# Reading a nanobody interface through its mutations

The starting design is a nanobody, a single antibody domain, for which modelling finds no reliable placement on its target. That target is a dinitrogenase iron-molybdenum cofactor biosynthesis domain-containing protein from the Asgard group, possibly just one domain of it. Every structure and binding outcome here is predicted, and none is measured.

Target: MKVAIPVSSKIDNPTMFNRFGRAKYFCIIETEDETAVFLDNPAVDARGGAGLRAVEFLVENGVQSVIVPQLGPNADRALRAANVSIFQGEQLPVKDLISKLKNEDLRKI

Starting nanobody: QVQLQESGGGLVQAGGSLRLSCAASGSIDNIAAMGWYRQAPGKQREFVAISGVLGTKYAGSVKGRFTISRDNAKNTVYLQMNSLEPEDTAVYYCNVRTLSNNYWGQGTQVTVSA

Here is the predicted structure of the unmutated complex.
Amino acid sequence: MKVAIPVSSKIDNPTMFNRFGRAKYFCIIETEDETAVFLDNPAVDARGGAGLRAVEFLVENGVQSVIVPQLGPNADRALRAANVSIFQGEQLPVKDLISKLKNEDLRKI
Amino acid sequence: QVQLQESGGGLVQAGGSLRLSCAASGSIDNIAAMGWYRQAPGKQREFVAISGVLGTKYAGSVKGRFTISRDNAKNTVYLQMNSLEPEDTAVYYCNVRTLSNNYWGQGTQVTVSA
């Protein structure tokens, strides 16, 4: 399962960033083998519609679930329309968030 | 596409060291992990080491003797092989994983003499 988490740096095991659409990067994790890549978020400097543009980007990259902080209504609606599962995250390292997701310890929104 | 250039193999006496390198070029965005596998004659290819965003893993048979590292600016992965034994004799293959694909090098021969 491909999971996206917003982050602000490309260091190993970064902490989740506190905004979805304006994150500099997304960490895309394949939960089955726990490999991950950083993708530059094309929406980070958008003058408007950053949340929607970020969702479109993630869907194009085959993302099936997100672990996110708060979402604006447009991003929330777009994720649901694309059948992307939404999990409530915290500002924790990506590895911890993936562990919580696998243990069903994250709230599905 | 990704192209892989391996180097550093050769002949070494037991107890010796070698350093393998593998440079990735081409469409090198979205590399998720880089690693090494090996295949001895008459055996199946086996995992050696992998380095990715979520950490590093080693096969039990090489843990403590081999060290994987990456230079992200050069898209290059290294395998430092210390305390080599004849059982380490194999063709070593570079492996690069992306979001969608799995790429293999042509392999480099490592031969450890008694």

Residues are numbered sequentially along each chain, not by an antibody scheme. Each mutant is built on and compared with the template, meaning the best design so far.

## 1. L54V and L99I

Carrying L54V and L99I, the binder is predicted to bind less well than the template. The mutations put β-branched hydrophobic side chains in the binding loops CDR2 and CDR3. Neither design docks convincingly, so contacts cannot explain the decline, and the template stays.

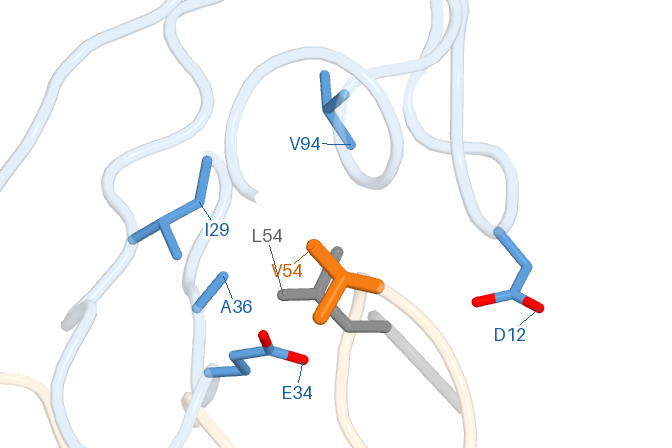
L54V near target Ile29, Glu34 and Val94, with the old side chain gray, the new one orange and target residues blue. Here and below, any dashes link polar atoms that lie close in one sampled model; the discussion ignores those that don't recur across predictions.

## 2. V53E and L99F

With V53E and L99F, predicted binding goes down. CDR2 acquires a negative charge and CDR3 an aromatic ring, but the binder still has no dependable position from which to judge either. Both are discarded.

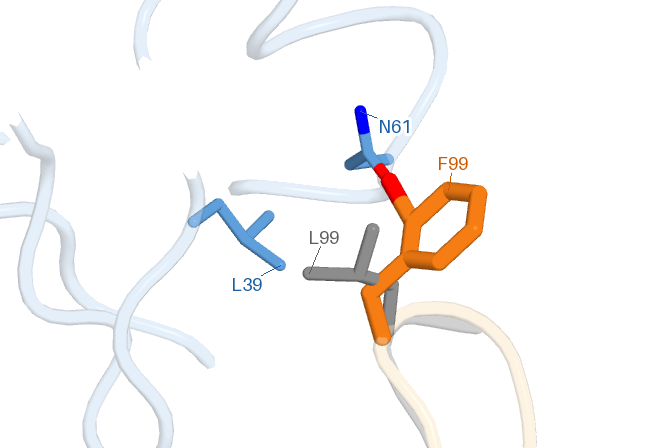
L99F near target Leu39 and Asn61, with the old binder laid onto the new pose.

## 3. I31F and G52Q

The I31F and G52Q pair hurts modelled binding. It adds bulk to CDR1 and replaces a flexible CDR2 glycine with a long polar side chain. Placement remains uncertain, leaving the cause open and the template unchanged.

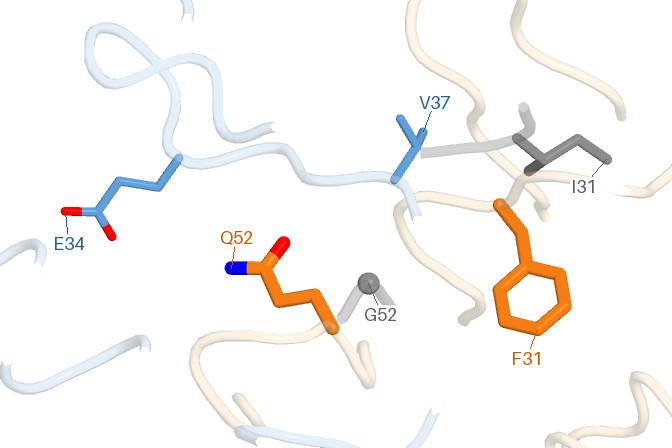
I31F and G52Q with target Glu34 and Val37.

## 4. I31V, L54R and L99V

With I31V, L54R and L99V, the binder is expected to bind more weakly than the template. Hydrophobic side chains shrink in CDR1 and CDR3, while CDR2 gains a positive charge. No trustworthy interface emerges to explain the result, and none is kept.

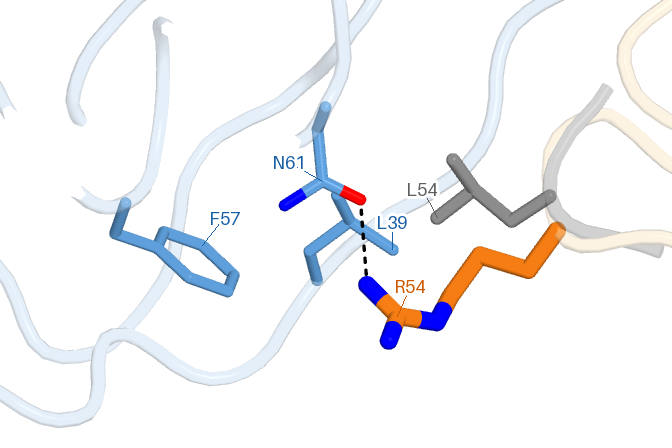
L54R near target Leu39, Phe57 and Asn61, with the old binder laid onto the new pose.

## 5. N30S and L54A

Computed binding falls with N30S and L54A. Both shorten a side chain, removing an amide from CDR1 and hydrophobic surface from CDR2. Without a settled pose, neither loss can be tied to a contact. The starting design remains the template.

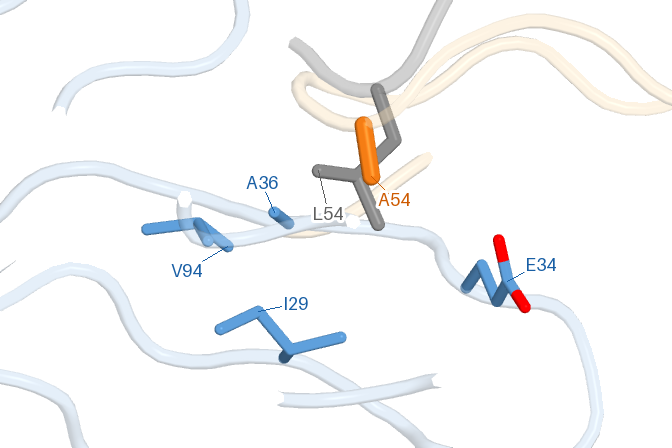
L54A near target Ile29, Glu34, Ala36 and Val94.

## 6. T56N and R97K

The T56N and R97K combination helps predicted binding, and this mutant becomes the template. The previously unplaced binder now settles along the target strand running from Glu34 to Asp40. In CDR3, Lys97 forms a salt bridge with target Asp33, while Asn56 in CDR2 makes no lasting contact.

Lysine keeps arginine's charge on a shorter side chain, which may fit better here. However, the mutations arrive together, and Asn56 could act through loop shape.

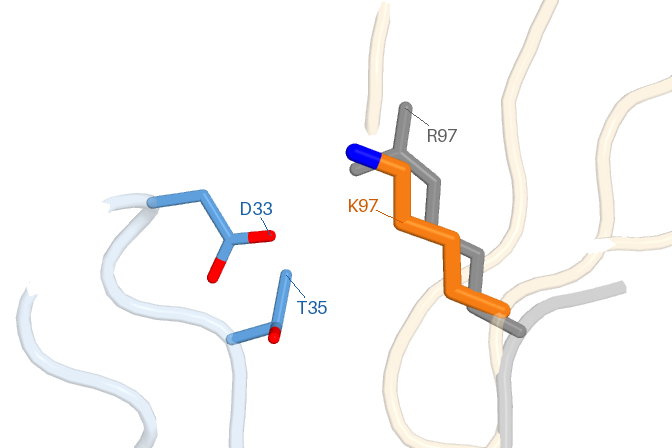
R97K with target Asp33 and Thr35.

## 7. N30Y, K97N and L99P

Carrying N30Y, K97N and L99P, the binder is greatly impaired in predicted binding. In the template, binder Asn30 and Leu99 rest against target Val37, and Lys97 pairs with target Asp33. The mutant enlarges the first, constrains the backbone at the second and neutralizes the third. Any of these might explain why the pose dissolves, and all are dropped.

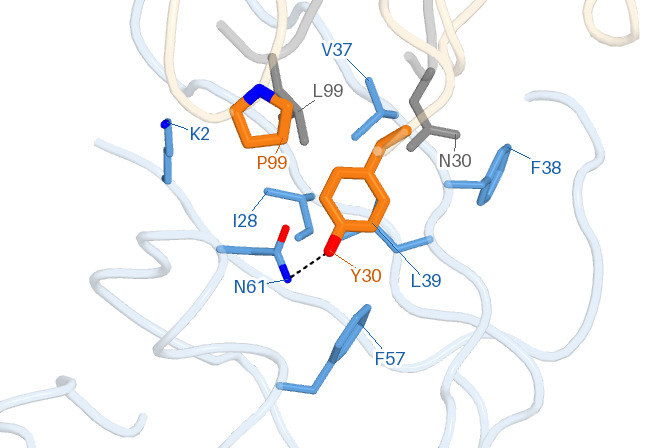
L99P and N30Y with target residues including Val37, Phe38 and Leu39.

## 8. N30D, I31F and G52N

Modelled binding goes down with N30D, I31F and G52N. The template's Asn30 lies against target Val37, its Ile31 grazes target Ala36 and Val37, and its Gly52 just reaches target Asp12. The mutant has no clear placement. New charge beside a hydrophobic residue, or extra bulk, may be responsible. The template stands.

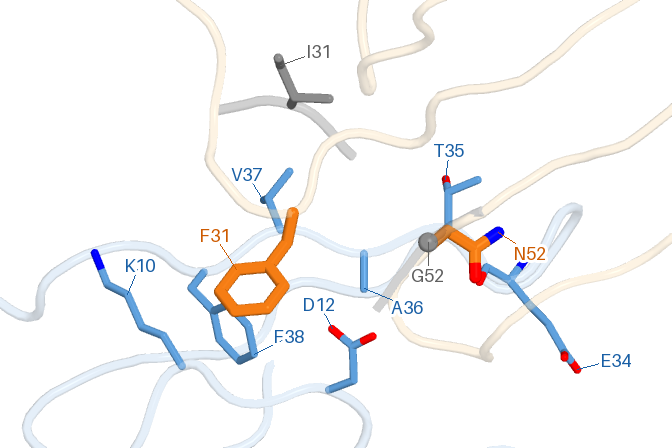
I31F and G52N laid onto the earlier pose, near target Asp12 and Glu34 through Phe38.

## 9. I31Y and A32L

The I31Y and A32L changes are predicted to hurt binding. Binder Ile31 and Ala32 only brush the target strand around Ala36 and Val37, yet enlarging them leaves the pose uncertain, and neither is retained. A light contact does not necessarily mean there is room to fill.

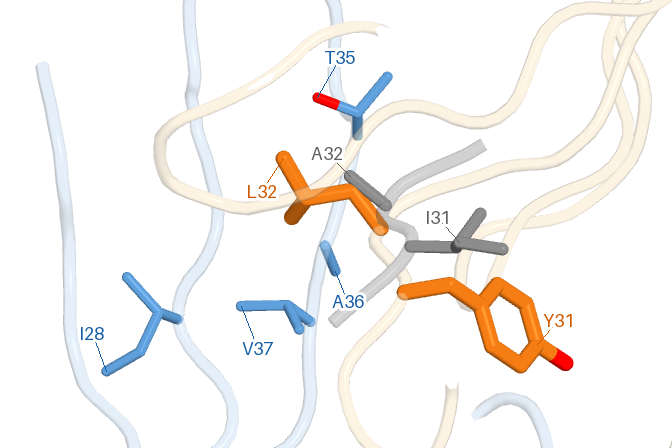
A32L and I31Y with target Ile28, Thr35, Ala36 and Val37.

## 10. I31V, L54F and K97R

With I31V, L54F and K97R, the binder is expected to bind far less well than the template, which therefore stays. Binder Ile31 has only glancing contacts, but Leu54 sits against target Glu34 and Val94, and Lys97 bridges to target Asp33. The mutant loses its defined pose. Arginine preserves the charge and phenylalanine the hydrophobicity, so shape may be the problem.

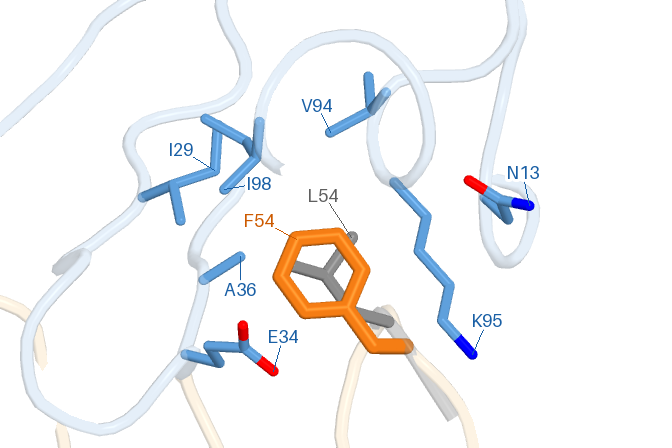
L54F with target residues including Ile29, Glu34, Val94 and Ile98.

## 11. G52S, L54I and L99Q

Predicted binding goes up with G52S, L54I and L99Q, and all are carried forward. Where binder Gly52 skimmed target Asp12, Ser52 hydrogen-bonds to the backbone of target Glu34. Binder Ile54 keeps leucine's contact with Glu34 and trades target Val94 for Ile29. Binder Gln99 leans on target Val37, as leucine did.

Elsewhere, binder Asn30 gains a hydrogen bond to the backbone of target Phe38, binder Ala32 pairs backbone to backbone with target Ala36, and binder Val53 meets target Asp12. The Lys97 salt bridge disappears, so it is evidently dispensable. Closer pairing with the strand may explain the gain, though no single mutation can be credited.

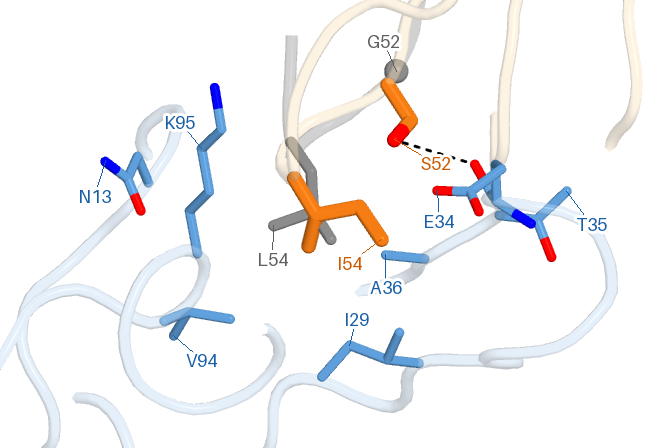
L54I and G52S with target residues including Ile29, Glu34 and Val94.

## 12. A32Q, A33S and K57H

Together, A32Q, A33S and K57H badly hurt computed binding, and the template is kept. Its Ala32 contacts target Thr35 and bonds to the backbone of target Ala36, its Ala33 grazes Thr35, and its Lys57 lies against target Glu34. The mutant no longer docks reliably. Glutamine may crowd the strand, or histidine may poorly replace a long, positive side chain beside glutamate.

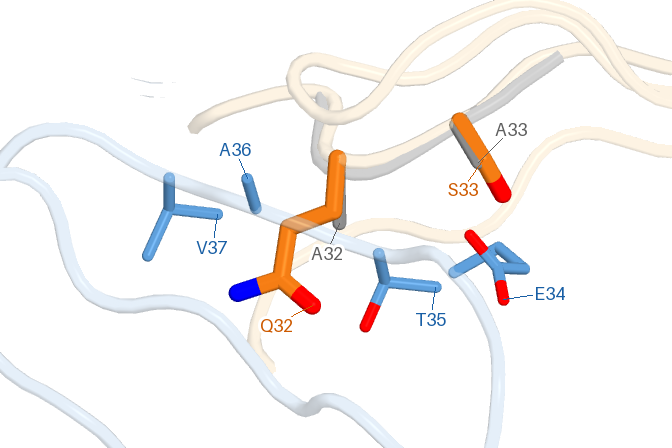
A32Q and A33S laid onto the earlier pose, beside target Glu34 through Val37.

## 13. D29N and A33S

Carrying D29N and A33S, the binder is improved in predicted binding and becomes the template. Binder Asp29 had no stable contact, and Asn29 only skims target Lys10. Binder Ala33 merely brushed target Thr35, whereas Ser33 nestles against Thr35 and Ala36 and hydrogen-bonds to the Ala36 backbone.

CDR1 also rearranges its contacts. Its Ala32 gives up Thr35 and the backbone bond to Ala36. Its Asn30 leaves target Val37, settles against and pairs backbones with target Phe38, and hydrogen-bonds to Lys10.

A small hydroxyl plausibly suits the exposed strand backbone, although D29N may contribute. A33S also appears in mutant 12, suggesting that its companions caused that decline.

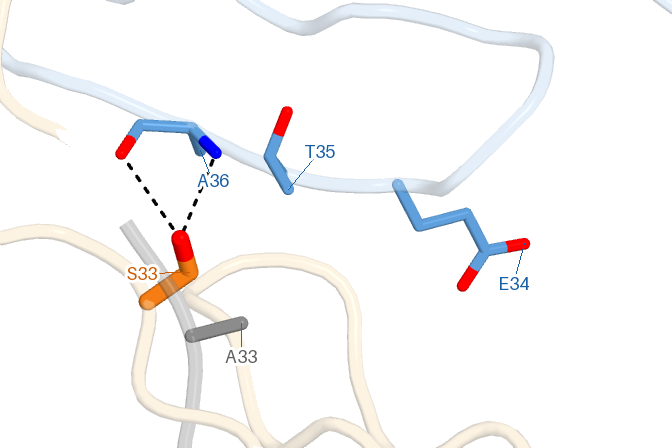
A33S with target Glu34, Thr35 and Ala36.

## 14. A32I, S33D and S52V

Expected binding drops sharply with A32I, S33D and S52V, so none is kept. The template's Ala32 fits against target Ala36, Val37 and Phe38, its Ser33 bonds to the Ala36 backbone, and its Ser52 now only grazes target Glu34. The mutant's placement is unresolved, perhaps because branched side chains and a carboxylate fit poorly so near the strand.

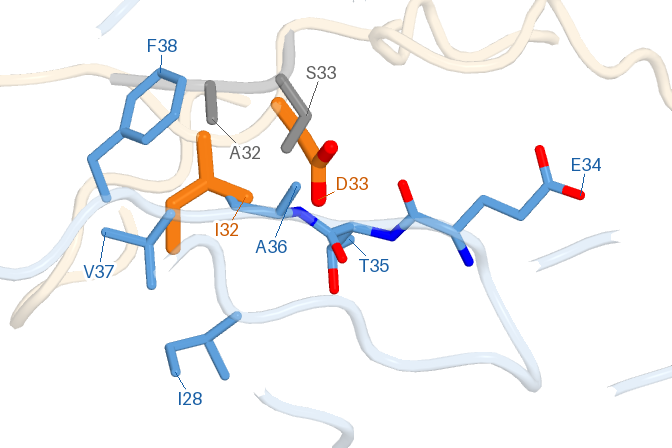
A32I and S33D laid onto the earlier pose, near target Ile28 and Glu34 through Phe38.

## 15. S33D and S52D

The S33D and S52D pair severely hurts predicted binding, and the template stays. Binder Ser33 bonds to the target backbone at Ala36, and binder Ser52 lies near target Glu34. Charged aspartate cannot donate a hydrogen bond as serine can, and it may repel that glutamate. Either effect could account for the lost pose.

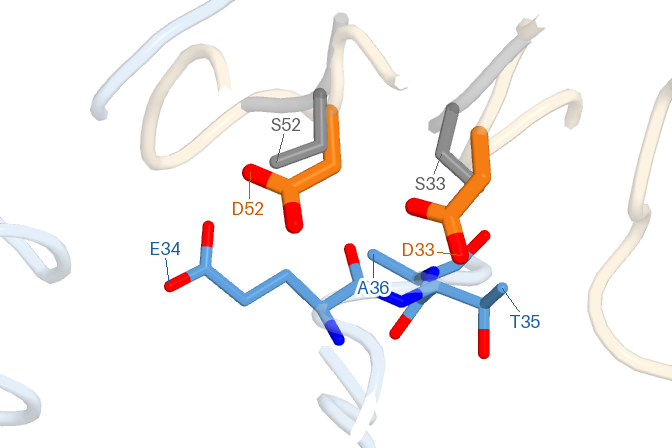
S33D and S52D laid onto the earlier pose, beside target Glu34, Thr35 and Ala36.

## 16. S33Y and I54D

With S33Y and I54D, the binder's modelled binding is far weaker than the template's, and both are discarded. Binder Ile54 occupies a largely hydrophobic patch formed by target Ile29, Glu34, Val94, Lys95 and Ile98, where burying aspartate is probably costly. Tyrosine may also be too large to replace binder Ser33 against target Thr35 and Ala36. No reliable pose remains.

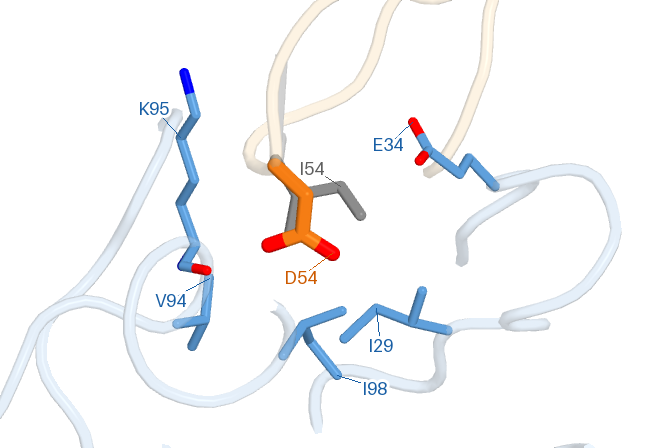
I54D laid onto the earlier pose, among target Ile29, Glu34, Val94, Lys95 and Ile98.

## 17. A32V and S52N

Computed binding falls steeply with A32V and S52N, leaving the template in place. These modestly enlarge binder Ala32, which lies against target Ala36 through Phe38, and binder Ser52, beside target Glu34. Even so, docking becomes uncertain. Every mutant that enlarges position 32 fares worse, which suggests tight space, though each carries other mutations.

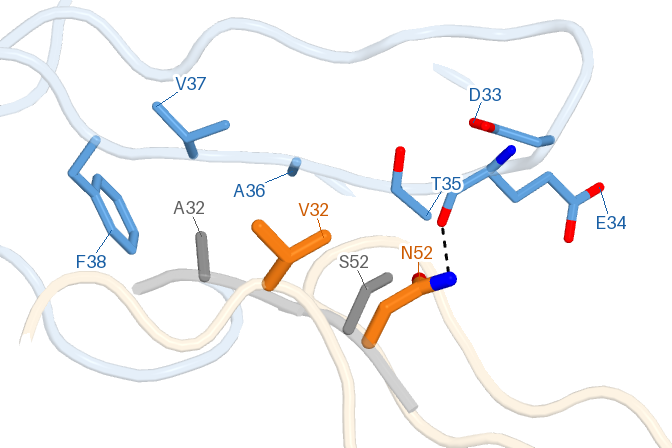
A32V and S52N with target Asp33 through Phe38.

## 18. N30D and I50Y

The N30D and I50Y changes greatly hurt predicted binding, although the binder still docks. Binder Asn30 held target Lys10 and Phe38 through hydrogen bonds and packing, but Asp30 only grazes Lys10, despite their opposite charges. In CDR2, Ile50 rested on target Thr35, whereas Tyr50 meets target Glu34 and bonds to the backbone of target Asp33.

Binder Val53 gains contact with target Ala36, but binder Ala32 loses Ala36 and Phe38, and binder Ser33 loses its Ala36 hydrogen bond. The new contacts apparently cannot compensate for loosening CDR1, and neither mutation is kept.

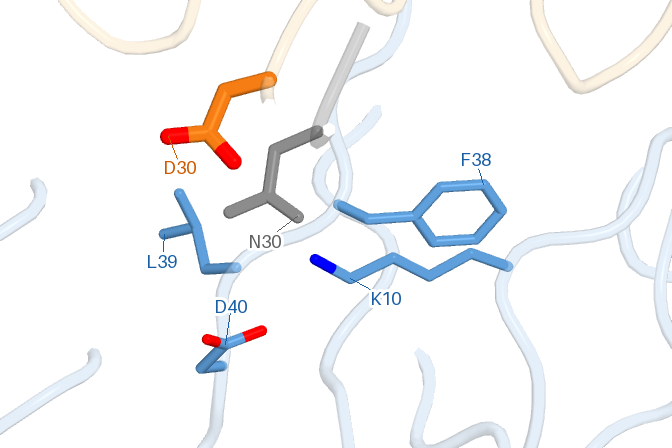
N30D with target Lys10, Phe38, Leu39 and Asp40.

## What this target wants from a binder

The best design is mutant 13, which carries D29N, A33S, G52S, L54I, T56N, R97K and L99Q. It is predicted to bind far better than the start, with a confidently modelled interface.

Final nanobody: QVQLQESGGGLVQAGGSLRLSCAASGSINNIASMGWYRQAPGKQREFVAISSVIGNKYAGSVKGRFTISRDNAKNTVYLQMNSLEPEDTAVYYCNVKTQSNNYWGQGTQVTVSA

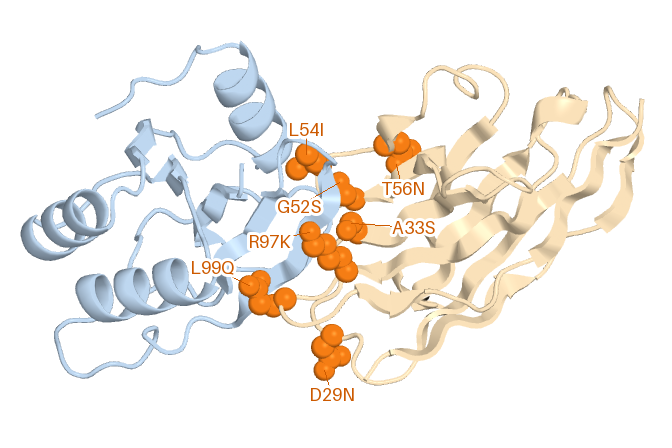
The final complex, with the target pale blue, the binder pale orange and side chains that differ from the start as orange spheres.

The predictions favor a CDR1 that lies close along the target strand from Thr35 to Phe38. That means a neutral amide at binder position 30 for target Lys10 and the Phe38 backbone, a small alanine at 32, and a serine at 33 for the Ala36 backbone.

In CDR2, they favor a small residue at 52 and an aliphatic isoleucine at 54, reaching target Ile29, Val94 and Ile98. Binder Ile50 rests on target Thr35. Binder Val53 contacts target Asp12 and Phe38 and pairs backbones with target Asn13, while binder Lys57 lies along target Glu34 and bonds to the Glu32 backbone.

From the framework, Arg70 forms a salt bridge and Asn72 a hydrogen bond with target Asp12, though neither is varied here. In CDR3, Lys97 rests on target Thr35, and Gln99 contacts target Leu39 and hydrogen-bonds to target Asn61.

The predictions disfavor extra bulk at binder positions 30 to 33, apart from serine at 33, and aspartate at 30, 33, 52 or 54. Because every mutant combines mutations, these preferences are inferences. Overall, they favor small or neutral side chains against the strand and a hydrophobic anchor beside it.